# Reading a nanobody interface on UPF0200 protein CW711_04520, one substitution at a time

The target is UPF0200 protein CW711_04520, from an unclassified Candidatus Bathyarchaeota archaeon.

Target sequence: MVIGVTGMPGAGKATASEIVQEMGFSVIVMGDEVRAEAERRGLAVTPENLGKVMLQVRREEGPGVLAKRCIPKILKSKSRGVLIDGLRSLHEVEEFRRHFQNFKVIAIHASPKTRFQRLKRRCRRDDPKDWETFIERDRRELSVGIGDVIATADYMVVNEGTKSSLRRELRSLIKKILEEHDAR

Starting nanobody, numbered sequentially along the chain: QVQLQESGGGLVQAGGSLRLSCAASGRTSNIYAMGWYRQAPGKERELVATIIDRTYKEYADSVRGRFTIARDNAKNTVYLQMNSLNPEDTAVYYCNALQIRRDVAGGDEYWGQGTQVTVSS

Predicted complex (target, then binder):
């Protein structure tokens, strides 16, 4: 079973990863392929270099390149299933659907205000400190195609409440997806 | 089932070259990636080179620039050209193939029996 997850920064995607790992899934983070490529090129792993490498590798090898690099890792997995974290474009979704029947995408949504408050509370080095910076980051994510992935996802979970509530809803949804897949 | 048959191993002096071949037979449709791993005595099996989807090639850092992987899809065969060999390249070299299973998540992984490469100083 292969499932994709997407969502804007601060929407709660990490909770989906936690739940599937409890269910015996492996998690593949698409951004790790960009980090590995930066390292192969001898570049320091900085936000600026990761952004450049991501664009360069897509120009050199096509817009589905990150999905293609993830597929061998999926095929080698001995886990019950695999969650793909970090879908950002329909080219990536299409590459996974070409090879895995019934590939489903879960979008996790929270309002910009909620996501901003969560990121401020988290206060990591690269988290926005003010609203203007937060909105500019959202615009950059939308510009690479994530909005199309969210809008066309097979399932949507709204995360405006507690982490416990999100966990229950995601667990129920993922169990349903597994049951529908197995009943085929 | 897919069966993998390696050939081309042997003894060679340092600085020399060898070309490994691996032919896939049986149910070979939907083979997404083919490649080479190696295992030296007392060490874990490690990736040497892989070719994904026909065009994307990935190499271990220790062989980049010296080894070249190529795939002949018409013959279902993958090759590893090994140049500038040194004693650290001494290992059993295994062919590997990854096949997509279209009905379920995951896939099938196949291994050859291995071919010995020995590089003398």
């Amino acid at each position: 079973m292969v499932i994709g997850v997407t969502g804007m920064p601060g929407a709660g995607k990490a909770t989906a990863s936690e739940i599937v790992q409890e269910m015996g899934f492996s998690v593949i983070v698409m951004g790790d392929e960009v980090r590995a490529e930066a390292e192969r090129r001898g570049l320091a792993v900085t936000p600026e270099n990761l952004g450049k490498v991501m664009l360069q590798v897509r120009r050199e090898e096509g817009p589905g390149v990150l999905a293609k690099r993830c597929i061998p890792k999926i095929l080698k997995s001995k886990s019950r299933g695999v969650l793909i974290d970090g879908l950002r474009s329909l080219h990536e979704v299409e590459e996974f659907r070409r090879h895995f029947q019934n590939f489903k995408v879960i979008a996790i949504h929270a309002s910009p205000k909620t996501r901003f408050q969560r990121l401020k509370r988290r206060c990591r080095r690269d988290d926005p400190k003010d609203w203007e910076t937060f909105i500019e980051r959202d615009r950059r994510e939308l510009s690479v195609g994530i909005g199309d992935v969210i809008a066309t996802a097979d399932y949507m979970v709204v995360n405006e409440g507690t982490k416990s509530s999100l966990r229950r809803e995601l667990r129920s949804l993922i169990k349903k997806i597994l049951e529908e897949h197995d009943a085929r | 089932q897919v069966q993998l048959q390696e050939s081309g191993g042997g003894l060679v002096q340092a600085g020399g070259s060898l070309r490994l071949s691996c032919a896939a037979s049986g149910r070979t449709s939907n083979i997404y990636a083919m490649g080479w791993y190696r295992q030296a005595p007392g060490k874990e099996r490690e990736l040497v080179a892989t070719i994904i989807d026909r065009t994307y090639k990935e190499y271990a850092d220790s062989v980049r620039g010296r080894f070249t992987i190529a795939r002949d899809n018409a013959k279902n065969t993958v090759y590893l050209q090994m140049n500038s060999l040194n004693p650290e390249d001494t290992a059993v070299y295994y062919c590997n193939a990854l096949q997509i299973r279209r009905d379920v998540a995951g896939g099938d992984e196949y291994w050859g029996q291995g071919t010995q490469v020995t590089v003398s100083s």

Nobody has made or tested any binder described here; the structures and the binding effects are all computed predictions.

## Trial 1: I100Y with G106I

I100 sits in the binder's CDR3 and packs against L75 and H99, both on target helices. G106, further along the same loop, only grazes I74 and L75. What happens when I100 becomes a larger aromatic with a hydroxyl, and G106 gains a greasy side chain?

Result: predicted binding is much weaker, and the starting design remains the baseline. The model no longer settles on a placement for the binder, so there are no new contacts to read. One possible reason is that the added bulk does not fit this part of CDR3, but the pair cannot show which substitution does the harm.

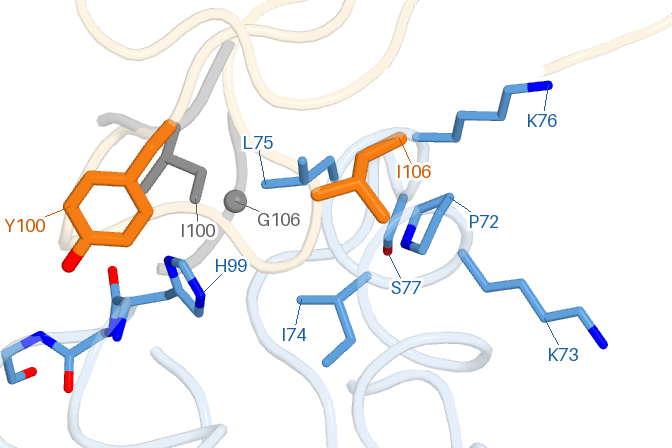
Close-up of I100Y and G106I laid onto the earlier design's pose, with old side chains gray, new ones orange and target residues, including L75 and H99, blue. The close-ups each come from a single predicted structure, whose polar contacts are dashed; the discussion ignores those that don't recur across predictions.

## Trial 2: R102G

R102, also in CDR3, uses its side chain to hydrogen-bond to the backbone of the target's R98. Glycine has no side chain to do this. How much does the interface depend on that bond?

Result: predicted binding is about unchanged, so the baseline stays. G102 makes only slight contact with H99 and F100. Elsewhere, the binder's Y56 trades its hydrogen bond with R69 for one with R40, and L98 loses its packing on L75. The likely reading is that the R102 bond adds little in this design.

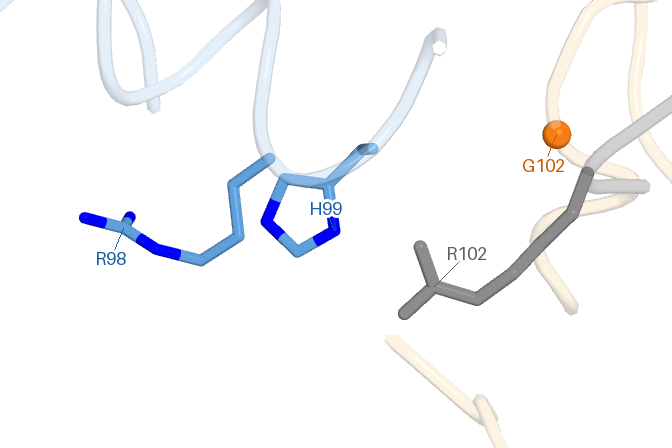
Close-up of R102G beside target residues R98 and H99.

## Trial 3: I52T

I52 lies in CDR2 and packs on P72, in a target helix. Threonine is a little smaller and carries a hydroxyl. Can a more polar side chain take over here?

Result: the prediction is much weaker binding, and the baseline is kept. The model finds no placement it trusts. With only one residue changed, the effect belongs to I52T itself, probably because threonine gives up greasy surface that suits P72.

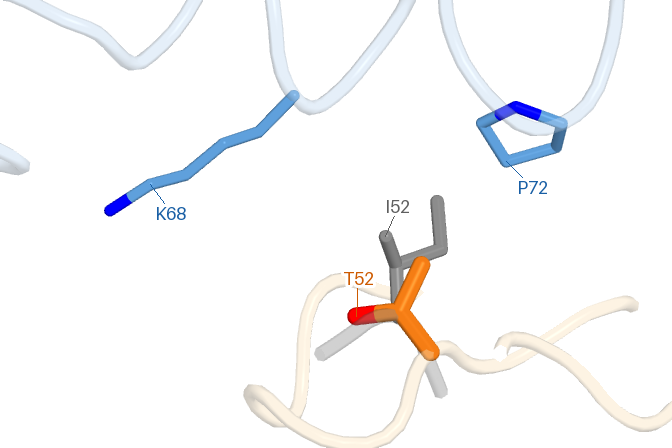
Close-up of I52T beside target residues K68 and P72.

## Trial 4: D103Y with G107N

In CDR3, D103 lightly touches the target's Q101 and H181, while G107 lightly touches L75. D103Y swaps a negative charge for a large aromatic ring, and G107N adds a polar side chain where there was none. Do such light contacts leave room for change?

Result: apparently not for this pair. Predicted binding is much weaker, and the baseline does not move. No dependable pose emerges. Both new side chains are larger than the old ones, which may be the trouble, though the blame cannot be divided between them.

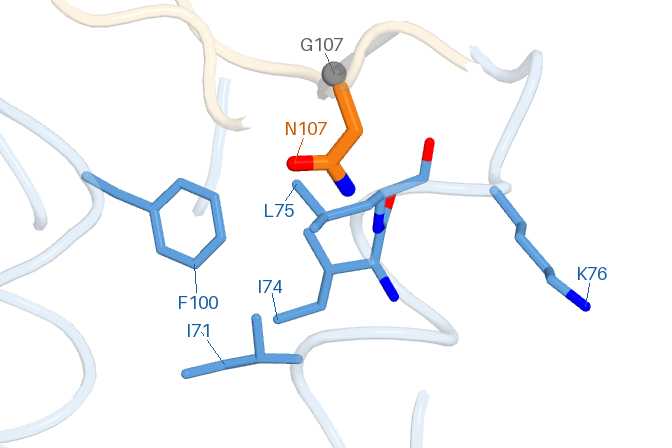
Close-up of G107N laid onto the earlier design's pose, near target residues L75 and K76.

## Trial 5: Y56F with G107D

Y56, in CDR2, packs on the target's E61 and R69 and hydrogen-bonds to R69. Phenylalanine keeps the ring but loses the hydroxyl. G107, lightly touching L75, becomes a negatively charged aspartate. Which matters more here, the ring or what surrounds it?

Result: the pair is predicted to bind much more weakly, so the baseline stands. The binder's position becomes uncertain in the model. A charged side chain beside greasy L75 is a plausible cost, and so is the lost hydroxyl; this trial cannot separate them.

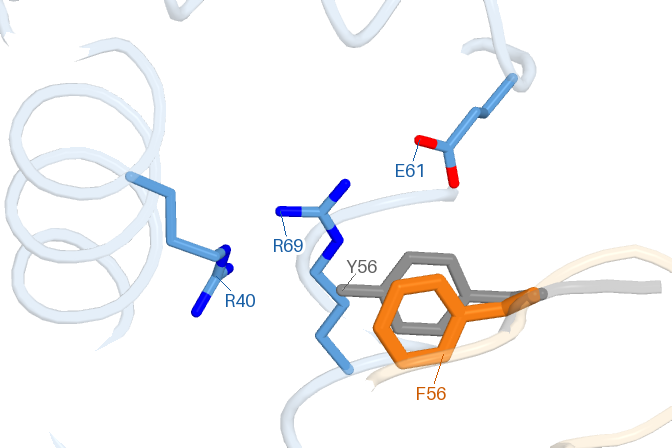
Close-up of Y56F laid onto the earlier design's pose, near target residues R40, E61 and R69.

## Trial 6: I100R

Here I100 changes alone. Its greasy side chain packs on L75 and H99, and arginine would put a long, positively charged one in its place. Does the spot accept charge?

Result: predicted binding is much weaker, and the baseline is unchanged. Again the model offers no reliable pose. Because nothing else changes, the loss can be assigned to this substitution. The likely reason is that a charged side chain is a poor substitute for a greasy one against L75.

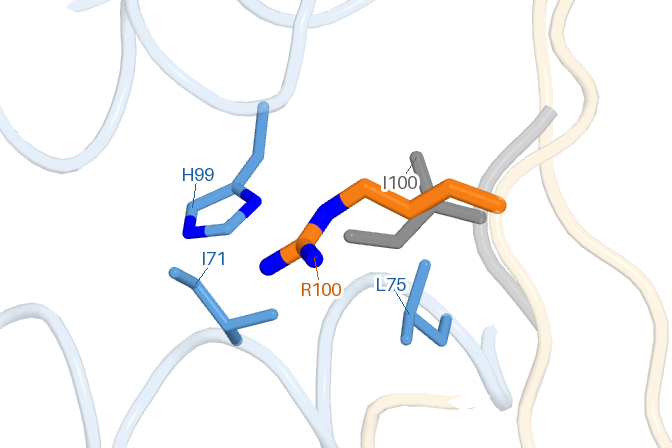
Close-up of I100R laid onto the earlier design's pose, near target residues I71, L75 and H99.

## Trial 7: D103H with G106V

D103 has its light contact with Q101 and H181, and G106 its light contact with I74 and L75. Histidine removes the negative charge at 103; valine adds a compact greasy side chain at 106. Is either change small enough to pass?

Result: together they are not. Binding is predicted to be much weaker, the pose is unreliable, and the baseline carries on. Losing the negative charge near H181 may contribute, but G106V changes at the same time, so the cause stays open.

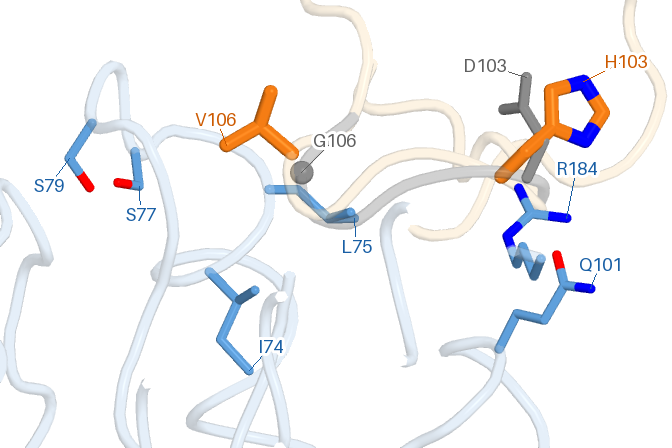
Close-up of D103H and G106V, with target residues I74, L75 and Q101 among those drawn.

## Trial 8: Y32N with Y56A

Y32, in CDR1, packs on I71, P72, L75 and H99 of the target. Y56 packs on E61 and R69 and hydrogen-bonds to R69. Both aromatic rings now go, replaced by a small polar side chain and a very small one. How well does the interface do without them?

Result: poorly, by this prediction. Binding is much weaker, no trustworthy placement is found, and the baseline holds. The likely cause is the loss of so much side-chain surface at once, though the share due to each tyrosine is unknown.

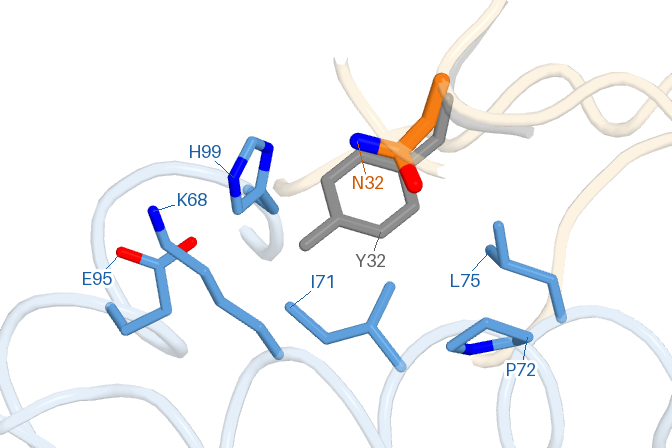
Close-up of Y32N laid onto the earlier design's pose, near target residues I71, P72, L75 and H99.

## Trial 9: V104R

V104, in CDR3, makes only slight contact with the target's M1. Arginine is longer and positively charged. Can a residue at the margin of the interface make a difference?

Result: predicted binding is much stronger, and the V104R design becomes the baseline. R104 itself still makes only light contact, with M1 and F100. Around it, A105 now packs on V82, and Y56 hydrogen-bonds to R40 rather than R69. Y56 also loses its packing on E61, and Y32 its packing on L75. These contacts do not explain so large a gain.

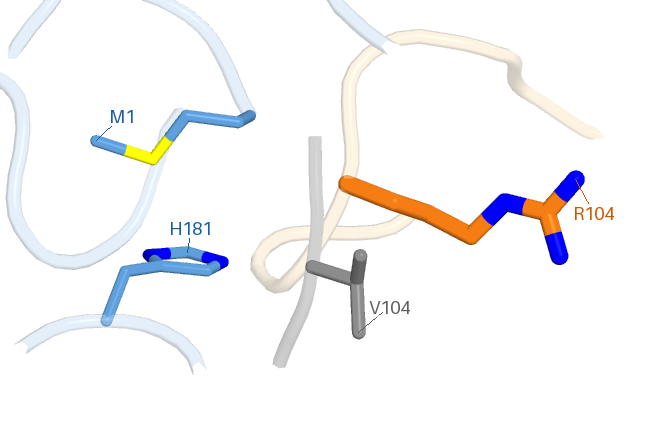
Close-up of V104R beside target residues M1 and H181.

## Trial 10: R102G with G106R

In the current baseline, R102 hydrogen-bonds through its side chain to the backbone of R98, packs on H99, and shares a backbone-to-backbone hydrogen bond with Q101. G106 lightly touches I74, L75 and S77. One substitution removes an arginine and the other adds one, four positions along. Is the exchange even?

Result: predicted binding is stronger, and this pair joins the baseline. G102 keeps the backbone bond with Q101 but loses the side-chain contacts. R106 now packs on S77, in a target loop. That new contact, from a longer side chain, may account for the gain, but the two changes are not tested apart.

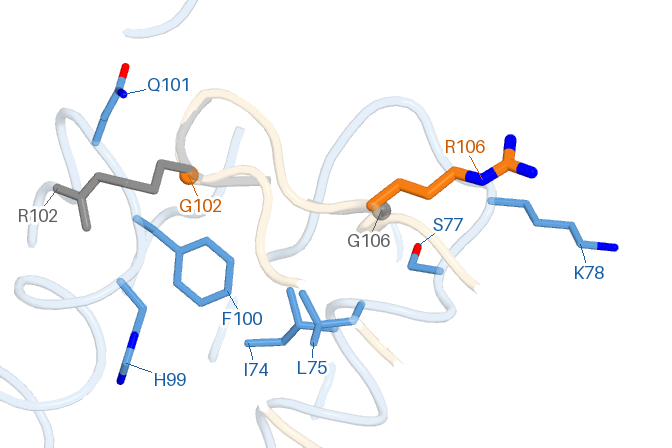
Close-up of R102G and G106R, with target residues S77, H99 and Q101 among those drawn.

## Trial 11: E58N with G107Y

E58, in CDR2, lightly touches the target's R40. G107 shares a backbone-to-backbone hydrogen bond with L75. Asparagine drops the negative charge at 58, and tyrosine puts a large ring at 107. What does each position tolerate?

Result: the combination is predicted to bind much more weakly, and the baseline is retained. The model cannot place it with assurance. A bulky side chain at 107 may disturb the close backbone contact, and the lost charge near R40 may also count; the trial does not decide.

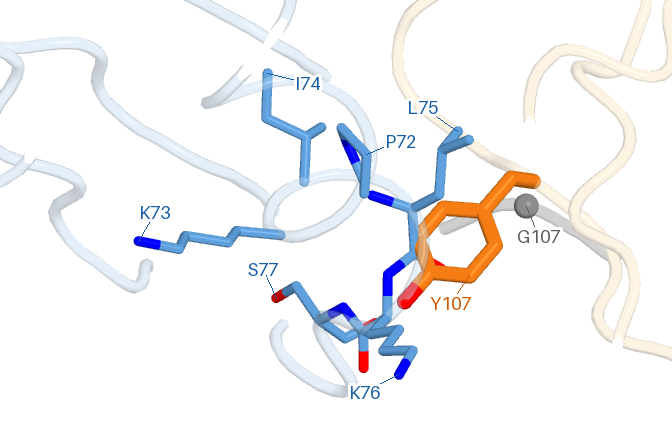
Close-up of G107Y laid onto the earlier design's pose, near target residues L75, K76 and S77.

## Trial 12: Y32F with A105S

Y32 now packs on I71, P72 and H99 and hydrogen-bonds to the target's E95. A105 packs on V82. Phenylalanine keeps the ring without the hydroxyl, and serine adds a hydroxyl to a small side chain. Are such modest changes harmless?

Result: not in this prediction. Binding is much weaker, the pose is lost, and the baseline remains. Phenylalanine cannot supply a side-chain hydrogen bond to E95, which is one likely cost. Serine's polarity beside V82 could be another.

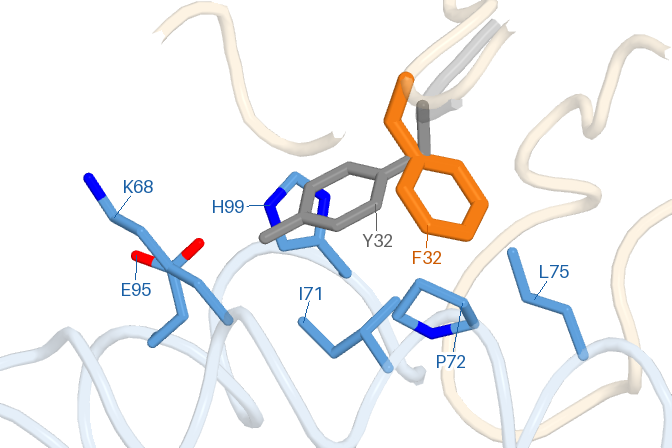
Close-up of Y32F laid onto the earlier design's pose, near target residues I71, P72, E95 and H99.

## Trial 13: Y56D with R106L

Y56 hydrogen-bonds to R40 and packs on R69, while R106 packs on S77. Aspartate brings a negative charge close to two target arginines; leucine replaces a charged side chain with a greasy one. Does the new charge pairing pay?

Result: no benefit appears. Predicted binding is much weaker, with no secure pose, and the baseline stays put. Opposite charges alone evidently do not rescue this pair, and without a pose the contacts cannot say why.

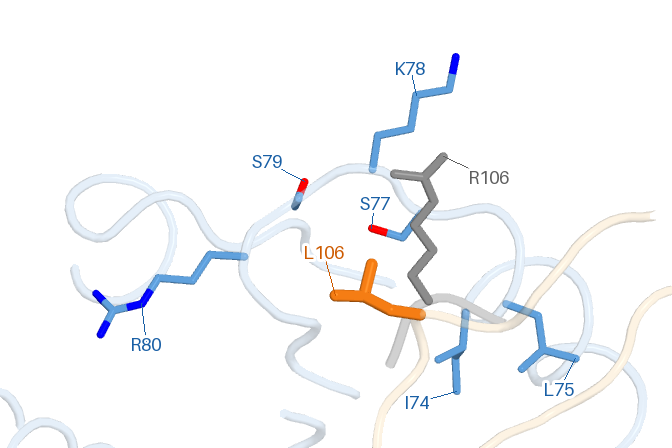
Close-up of R106L laid onto the earlier design's pose, near target residues L75, S77 and K78.

## Trial 14: Y56V with G102R

Y56 still has its hydrogen bond to R40 and its packing on R69. G102 has only the backbone bond with Q101. Valine is smaller, greasy and unable to hydrogen-bond through its side chain, while arginine returns to 102. Can the interface spare the tyrosine?

Result: in this pairing it can. Predicted binding is stronger, and both substitutions enter the baseline. V56 packs on V65, K68 and R69, and R102 regains its hydrogen bond to the backbone of R98 while keeping the one with Q101. I52 also packs on K68, although E58 now lies near the like-charged E33. Greasy contact with V65 may help, but the credit is shared with R102.

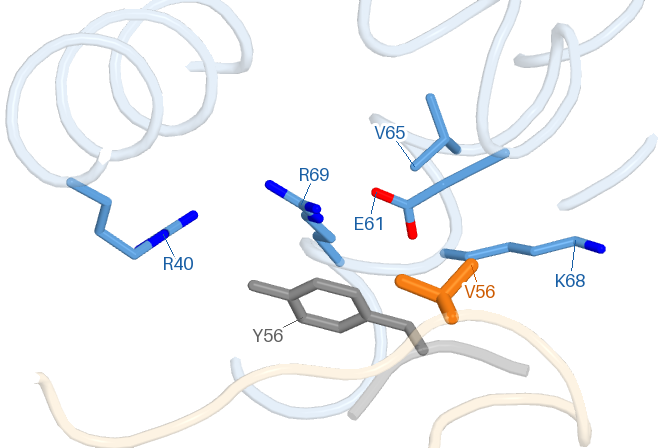
Close-up of Y56V, with target residues R40, V65, K68 and R69 among those drawn.

## Trial 15: D103G

D103 now makes a hydrogen bond from its own backbone to the target's H181. Glycine also has a backbone. Does the aspartate side chain matter, then?

Result: it seems to. Predicted binding is much weaker, and the baseline is not replaced. G103 only brushes Q101, and R102 loses its hydrogen bonds to R98 and Q101. The binder's E109 gains a salt bridge with K76, which evidently does not compensate. Glycine's greater flexibility may unsettle this stretch of CDR3.

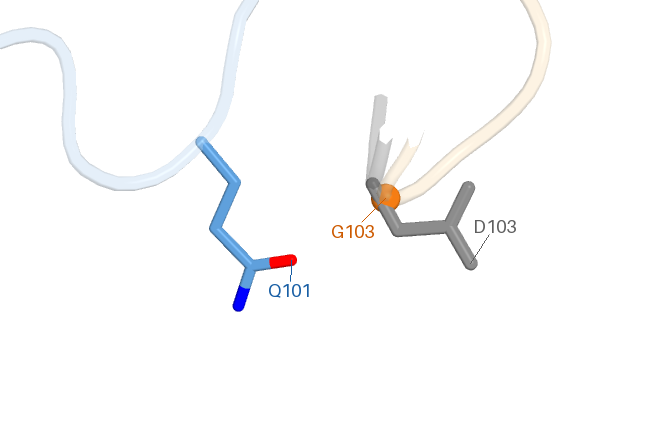
Close-up of D103G beside target residue Q101.

## The overall best design

The best design overall is the baseline set by Y56V with G102R. Relative to the start it carries Y56V, V104R and G106R, with arginine back at 102, and its predicted binding is much stronger.

Final nanobody: QVQLQESGGGLVQAGGSLRLSCAASGRTSNIYAMGWYRQAPGKERELVATIIDRTVKEYADSVRGRFTIARDNAKNTVYLQMNSLNPEDTAVYYCNALQIRRDRARGDEYWGQGTQVTVSS

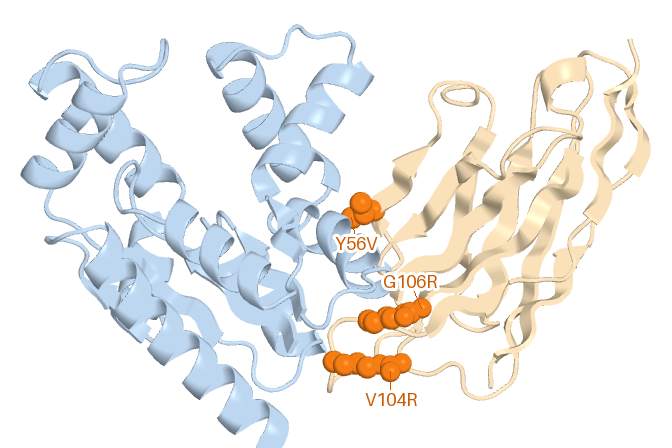
The whole final complex, with the target pale blue, the binder pale orange and the side chains that differ from the start shown as orange spheres.

## What this target wants from a binder

The predictions favor a greasy center. I100 against L75 and H99, and I52 against P72, are best left as isoleucine: I100R and I52T each fail alone, and I100Y fails in company. Y32 is worth keeping for its packing on I71, P72 and H99 and its bond to E95, although both of its replacements came with a second change.

Position 56 favors valine, which packs on V65, K68 and R69. Phenylalanine, alanine and aspartate all appear in weaker designs, but never alone.

In CDR3, the predictions favor arginine at 104, the clearest single gain, even though its contacts do not explain it. Arginine at 106 reaches S77 and looks better than isoleucine, valine or leucine, always with the caution that other residues changed too. Arginine at 102 seems optional: losing it alone costs little in the starting design, and it is present in the best one.

Aspartate should stay at 103, where glycine alone is costly. Glycine should probably stay at 107, next to L75, since asparagine, aspartate and tyrosine all occur in failed pairs. The things to avoid are charge or added polarity against the greasy helix surface, and added bulk at 107.